Scientist: The surface this nanobody covers is a mostly helical patch, with adjoining loops, on bacterial 7,8-dihydroneopterin aldolase. Residues are numbered sequentially along each chain.

Target: MDKIVIDAIQFHGYHGVSVSERELGQKYEVDIKVGTTNGAFNLKTAGQKDDLKLTLDYAQVVDVVIEIGTQHSYQLFETLANKIAQSILHQFSATEVWVRVKKLSPPIEAEVNFAGVEIYRNKP

Starting binder: QVQLQESGGGLVQAGGSLRLSCAASGRDFDFLNMGWYRQAPGKERELVATISYAGRIKYADSVRGRFTIARDNAKNTVYLQMNSLNPEDTAVYYCNAVQPGAGYGSTEEYWGQGTQVTVSS

Computed backbone of the complex, before any changes:
């Protein structure tokens, strides 16, 4: 299935339960894949016809992710990911979305590239 | 389709207050960007305030500090609290809802019928 892919959308967010996470925040990265079976866009036909009306405006998707990630402070990155997924499904009439949320400076002593969650949501 | 109905307009003396309401019918109100615009006689319609689906608020400079926009997702309603009104605020006030449309760069907009606000000196 063809998908619009947006990798590493970055913003400063205040999600988590620790004082440092909620008061100081950190950099987040969010990866998105958006697909449709019966939705408002058709990537195969859009590519065949060079038709702007059949594709998704990925800049608008980026705006949604940044708005949710910066306007709210959630305790769980599962909640952040779910809010992003539901907003994309409803605002763009997409049928499926993959969302990966990454904390780039998780408050742990071990050195990791990130801690995060990856979810899949769909709309029948 | 989204249908919007404004209420709360009327005549008020300068310095007074009014609260406008805009009730939305339909589903997915929680995901709409909402706003208030106004149009005085002989003038172009102008932005007053917006509130995004996530709560980000913007105001026109002419109303900053005097007007407050808020939304109540449980009631599918957006409000405009207007304080310290002056005659220059006299206009028809319109509720607006916006979401992405089909295709690149497109948007779908919905407008109410408007409610008259008249501020006497």
């Amino acid at each position: 299935m063809d998908k619009i892919v947006i990798d590493a959308i970055q913003f400063h967010g205040y999600h988590g339960v620790s004082v440092s996470e909620r008061e100081l925040g950190q950099k987040y990265e969010v990866d998105i894949k958006v697909g449709t079976t019966n939705g408002a866009f058709n990537l195969k036909t859009a590519g065949q016809k060079d038709d702007l009306k059949l594709t998704l405006d990925y800049a608008q998707v980026v705006d949604v992710v940044i708005e949710i990630g910066t306007q709210h402070s959630y305790q769980l990155f599962e909640t952040l990911a779910n809010k992003i997924a539901q907003s994309i499904l409803h605002q763009f009439s997409a049928t499926e979305v993959w969302v990966r949320v990454k904390k780039l400076s998780p408050p742990i002593e071990a050195e990791v590239n990130f801690a995060g969650v990856e979810i899949y949501r769909n709309k029948p | 389709q989204v249908q919007l109905q404004e209420s709360g307009g009327g005549l008020v003396q300068a310095g007074g207050s009014l609260r406008l309401s805009c009730a939305a019918s339909g589903r997915d109100f929680d995901f709409l960007n909402m706003g208030w615009y106004r149009q005085a006689p002989g003038k172009e319609r102008e932005l007053v305030a917006t509130i995004s689906y996530a709560g980000r608020i913007k105001y026109a400079d002419s109303v900053r500090g005097r007007f407050t926009i808020a939304r109540d997702n449980a009631k599918n309603t957006v409000y405009l609290q207007m304080n310290s009104l002056n005659p220059e605020d006299t206009a028809v006030y319109y509720c607006n809802a916006v979401q992405p449309g089909a295709g690149y760069g497109s948007t779908e907009e919905y407008w109410g019928q408007g409610t008259q606000v008249t501020v006497s000196s």

Colleague: All structures and outcomes here are computed, not measured, so real binding may differ.

Scientist: Do Y104H and G105E in the binder's CDR3 make it stronger or weaker?

Colleague: Weaker, by prediction. Y104 rests against target L52 and D57, while G105's backbone hydrogen-bonds to D57. The variant has no reliable pose. Glutamate might repel D57, but the two replacements can't be separated.

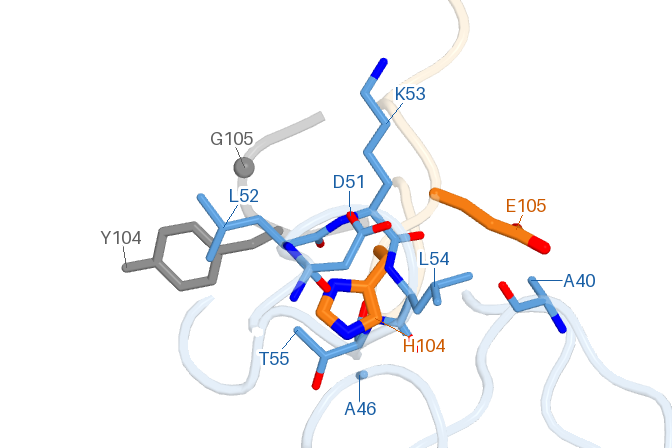
Y104H and G105E overlaid on the earlier pose near target L52, K53 and T55, with old side chains gray, new ones orange and target residues blue. Throughout, dashed lines are the polar contacts of just the one model drawn; the discussion ignores those that don't recur across predictions.

Scientist: How would you categorise G105T alone?

Colleague: As affinity-reducing in the model, which cannot place it confidently. Threonine is uncharged, so this spot beside target D57 may need glycine's small size or flexibility.

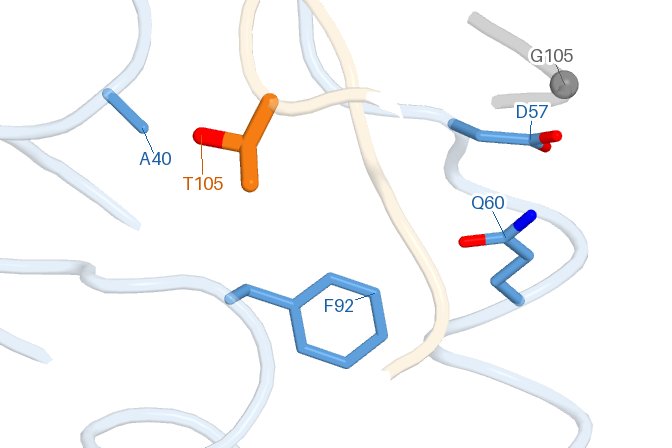
G105T overlaid on the earlier pose near target D57 and Q60.

Scientist: G103T, G105A and S106N: good idea or bad?

Colleague: Bad; predicted binding drops and the pose is uncertain. G103 only skims the target around K53, and S106 skims Q60. Replacing two glycines may restrict CDR3, though no single cause is isolated.

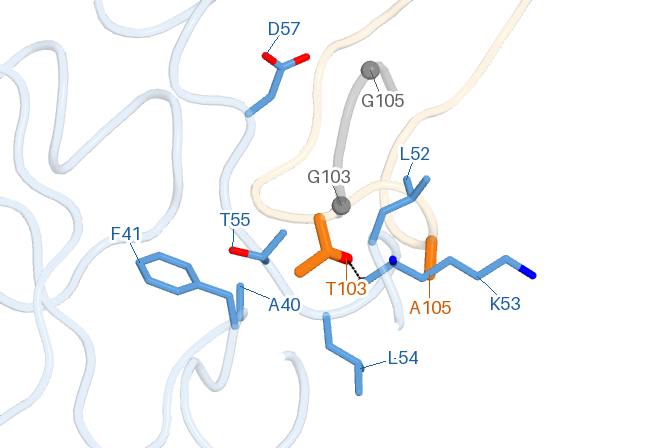
G103T and G105A near target L52, K53 and D57.

Scientist: Is A102S worth keeping?

Colleague: No, computed binding declines. A102 lightly touches target A40 and K53, and serine yields no dependable pose. Such faint contacts don't explain the loss.

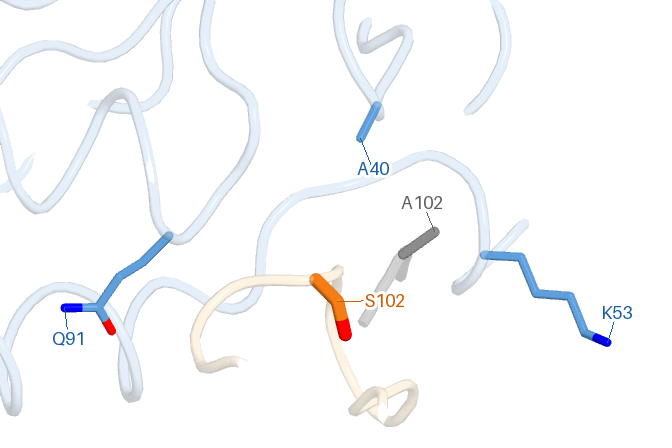
A102S overlaid on the earlier pose near target A40 and K53.

Scientist: Stronger or weaker with D28V in CDR1, plus Y53T and G55T in CDR2?

Colleague: Predicted weaker, with no settled pose. D28 hydrogen-bonds to target H90, Y53 lies against V64, E67, I68 and Q91, and G55 grazes Q71. Losing the polar group or the ring could each contribute.

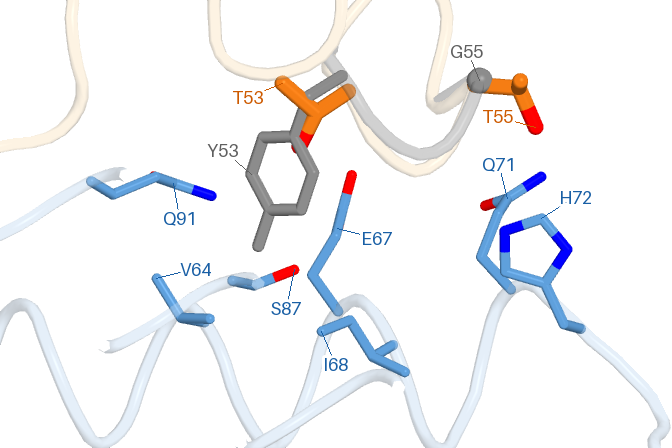
Y53T and G55T overlaid on the earlier pose near target V64, E67 and Q71.

Scientist: Where does Y53W fall?

Colleague: It is expected to reduce affinity. Tyrosine packs there and hydrogen-bonds to target V64's backbone, whereas tryptophan gives no trustworthy pose. Its double ring may be too large.

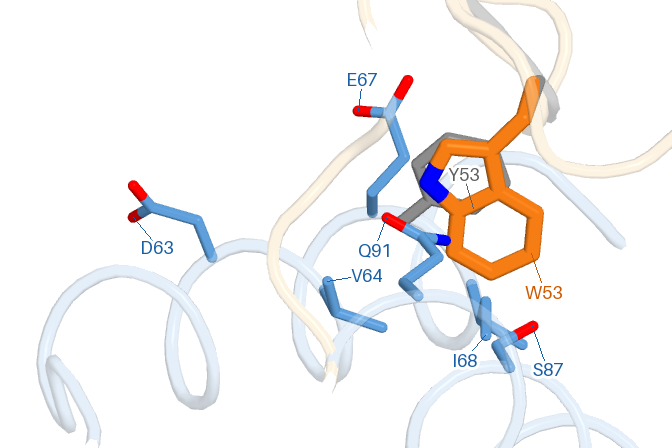
Y53W overlaid on the earlier pose near target V64, E67 and I68.

Scientist: Are Y53F and T107R a good idea?

Colleague: Yes, predicted affinity rises, and this becomes the incumbent. F53 gives up the bond to target V64 but keeps tyrosine's packing, suggesting the ring matters more than the hydroxyl. T107 brushed Q60, while R107 has no lasting contact. Neither replacement can be credited alone.

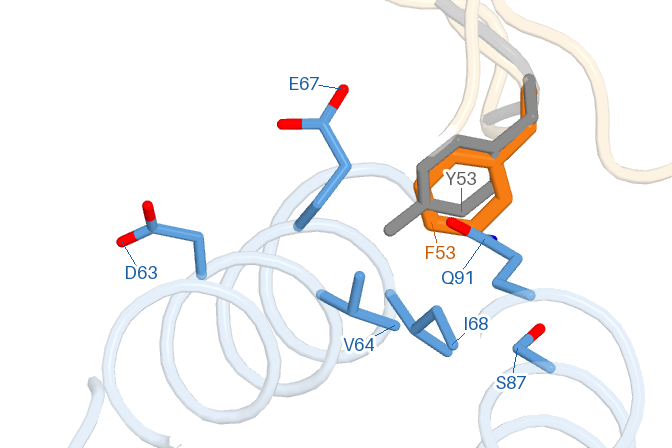
Y53F near target V64, E67, I68 and Q91.

Scientist: Would P100R in CDR3 be worth adopting?

Colleague: Yes, modelled binding improves, so it carries forward. Proline rested on target Q91 and F92. Arginine keeps those contacts, reaches V64, and hydrogen-bonds to Q60 and Q91, probably because it pairs a long nonpolar stem with a polar tip. Binder A102 also settles against A40 and F41 and forms a backbone bond with D57, as G105 loses its own.

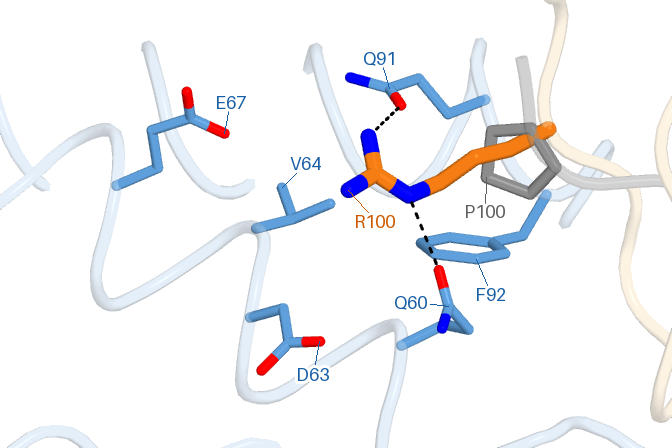
P100R near target Q60, V64, Q91 and F92.

Scientist: Do D28N, F31V and Y104T strengthen or weaken that incumbent?

Colleague: They weaken it greatly in the prediction, leaving the pose unresolved. D28 bonded to target H90, F31 covered Q86, S87, H90 and Q91, and Y104 lay on L52, T55 and D57. Trading both rings for short side chains plausibly costs packing, but the trial can't apportion the loss.

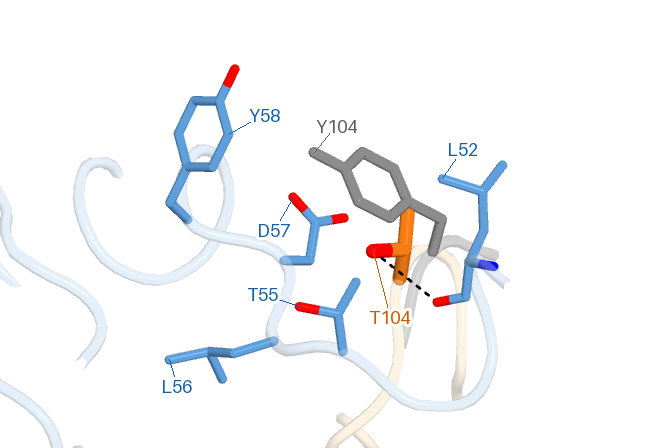
Y104T near target L52, T55 and D57.

Scientist: How would you class F31Y, K58D and G101K?

Colleague: As affinity-enhancing by prediction, making a new incumbent. Y31 keeps a ring on target S87, H90 and Q91, though not Q86. Binder position 58 makes no stable contact either way, and 101 still just grazes Q91 and F92. Elsewhere, R100 gains a salt bridge to target E67, A102 trades A40 for L56, and Y104's backbone bonds to K53. The gain may be indirect, and its source isn't isolated.

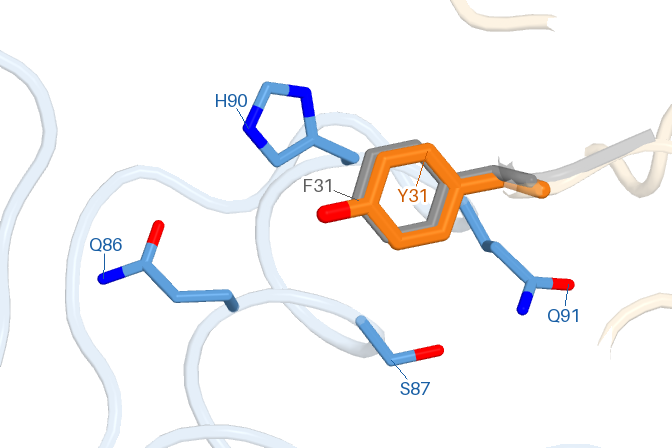
F31Y near target S87, H90 and Q91.

Scientist: R100H, K101T and Y104R: good or bad for binding?

Colleague: Bad; computed binding falls sharply. The shorter H100 still bonds to target Q60, but loses V64, the Q91 hydrogen bond and the E67 salt bridge. T101 remains peripheral. R104 keeps L52 and D57 but loses T55 and the K53 bond, and A102 leaves L56. These losses may add up.

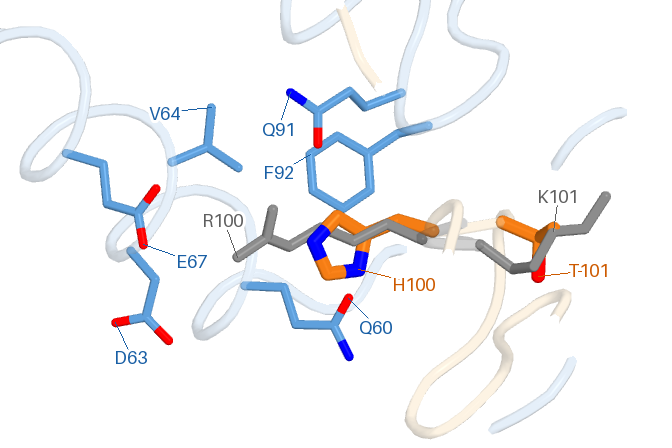
R100H and K101T near target Q60, E67, Q91 and F92.

Scientist: Should G103K be kept?

Colleague: No, binding is predicted to decline. Like glycine, lysine only brushes the target around K53. However, binder A102 shifts from F41 and L56 to A40 and F92, and Y104 loses its backbone bond with L52. An added side chain seems to displace the loop.

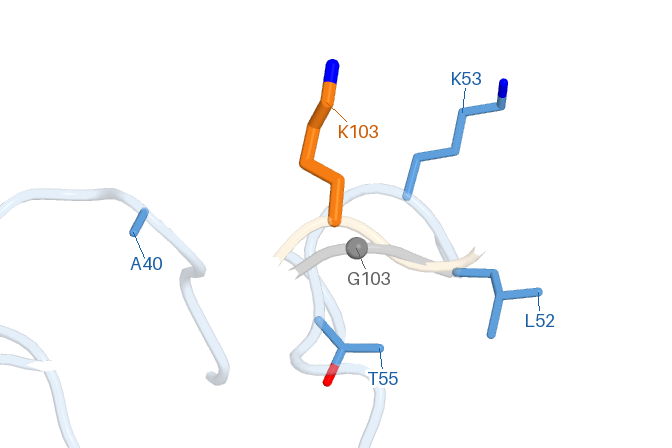
G103K near target A40, K53 and T55.

Scientist: Is R100K a stronger or weaker binder?

Colleague: A weaker one in the model. Lysine retains the packing and the bond to target Q60, but not the Q91 hydrogen bond or E67 salt bridge. Charge alone seems insufficient; arginine's broad tip can serve several partners at once.

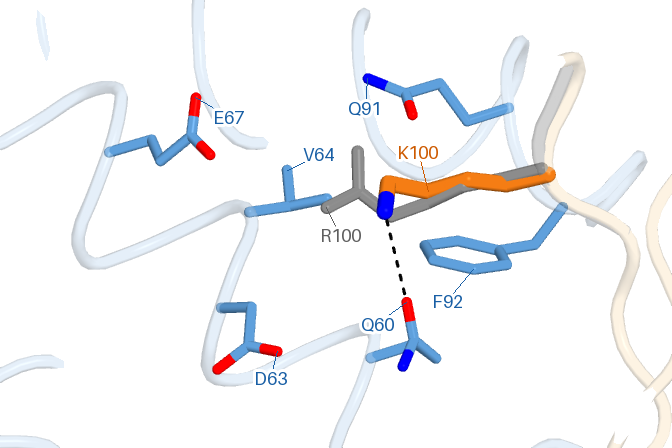
R100K near target Q60, E67 and Q91.

Scientist: Which category fits Y31D with R56L?

Colleague: Strongly affinity-reducing, as computed, with no credible pose. Aspartate removes the ring lying on target S87, H90 and Q91, and leucine cannot reproduce the salt bridge from CDR2's R56 to E67. Either could matter.

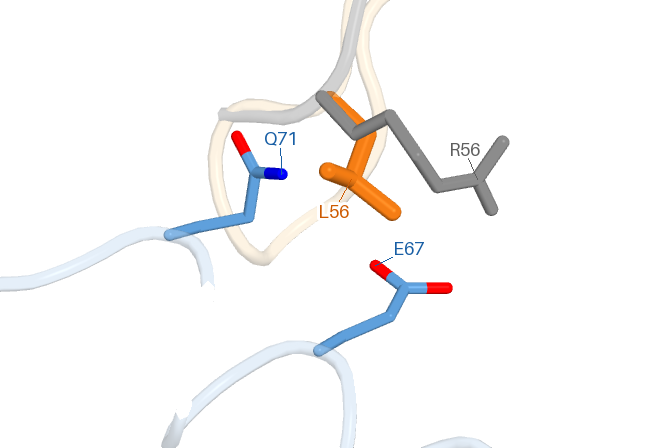
R56L overlaid on the earlier pose near target E67 and Q71.

Scientist: Is G103E a good idea?

Colleague: No, expected binding drops. Glutamate presses on target K53, which glycine only skimmed, and G105 regains its D57 bond. Yet A102 again leaves F41 and L56 for A40 and F92, and Y104 loses its K53 bond. Both charges fare worse here, which points to size or backbone shape.

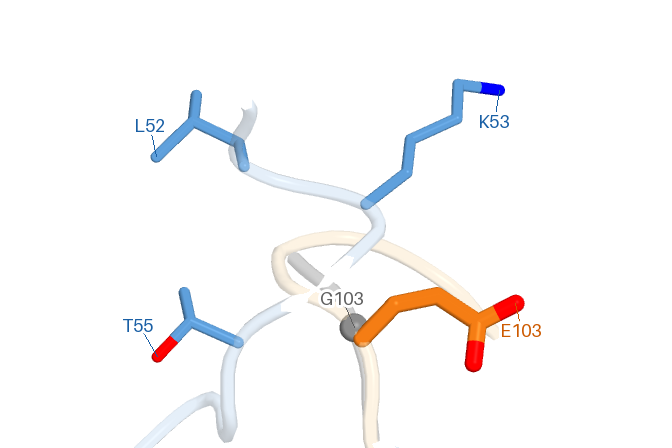
G103E near target L52, K53 and T55.

Scientist: Which design is best overall?

Colleague: The one carrying F31Y, Y53F, K58D, P100R, G101K and T107R. It is predicted to bind far better than the start, with moderate confidence in its interface.

Final binder: QVQLQESGGGLVQAGGSLRLSCAASGRDFDYLNMGWYRQAPGKERELVATISFAGRIDYADSVRGRFTIARDNAKNTVYLQMNSLNPEDTAVYYCNAVQRKAGYGSREEYWGQGTQVTVSS

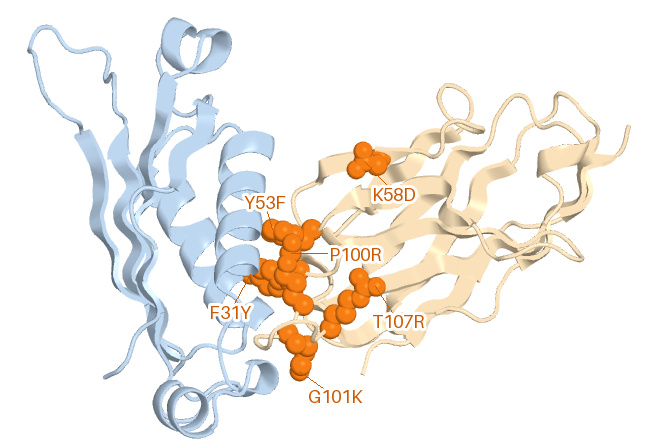
The final complex, with the target pale blue, the binder pale orange and side chains differing from the start as orange spheres.

Scientist: So what does this target want?

Colleague: The predictions favor arginine at binder position 100, spanning target Q60, V64, E67, Q91 and F92, and a single aromatic ring at 53 against V64 and I68. Binder S52 and R56 supply polar partners for E67, with A54 alongside. Rings at 31, on target H90, and 104, on L52, also appear useful, although those positions and 56 change only in combination.

The modelled CDR3 does best with alanine at 102 and glycines at 103 and 105, which probably let its backbone meet target L52, K53 and D57. The predictions argue against enlarging those small residues, putting tryptophan at 53, or substituting lysine for R100.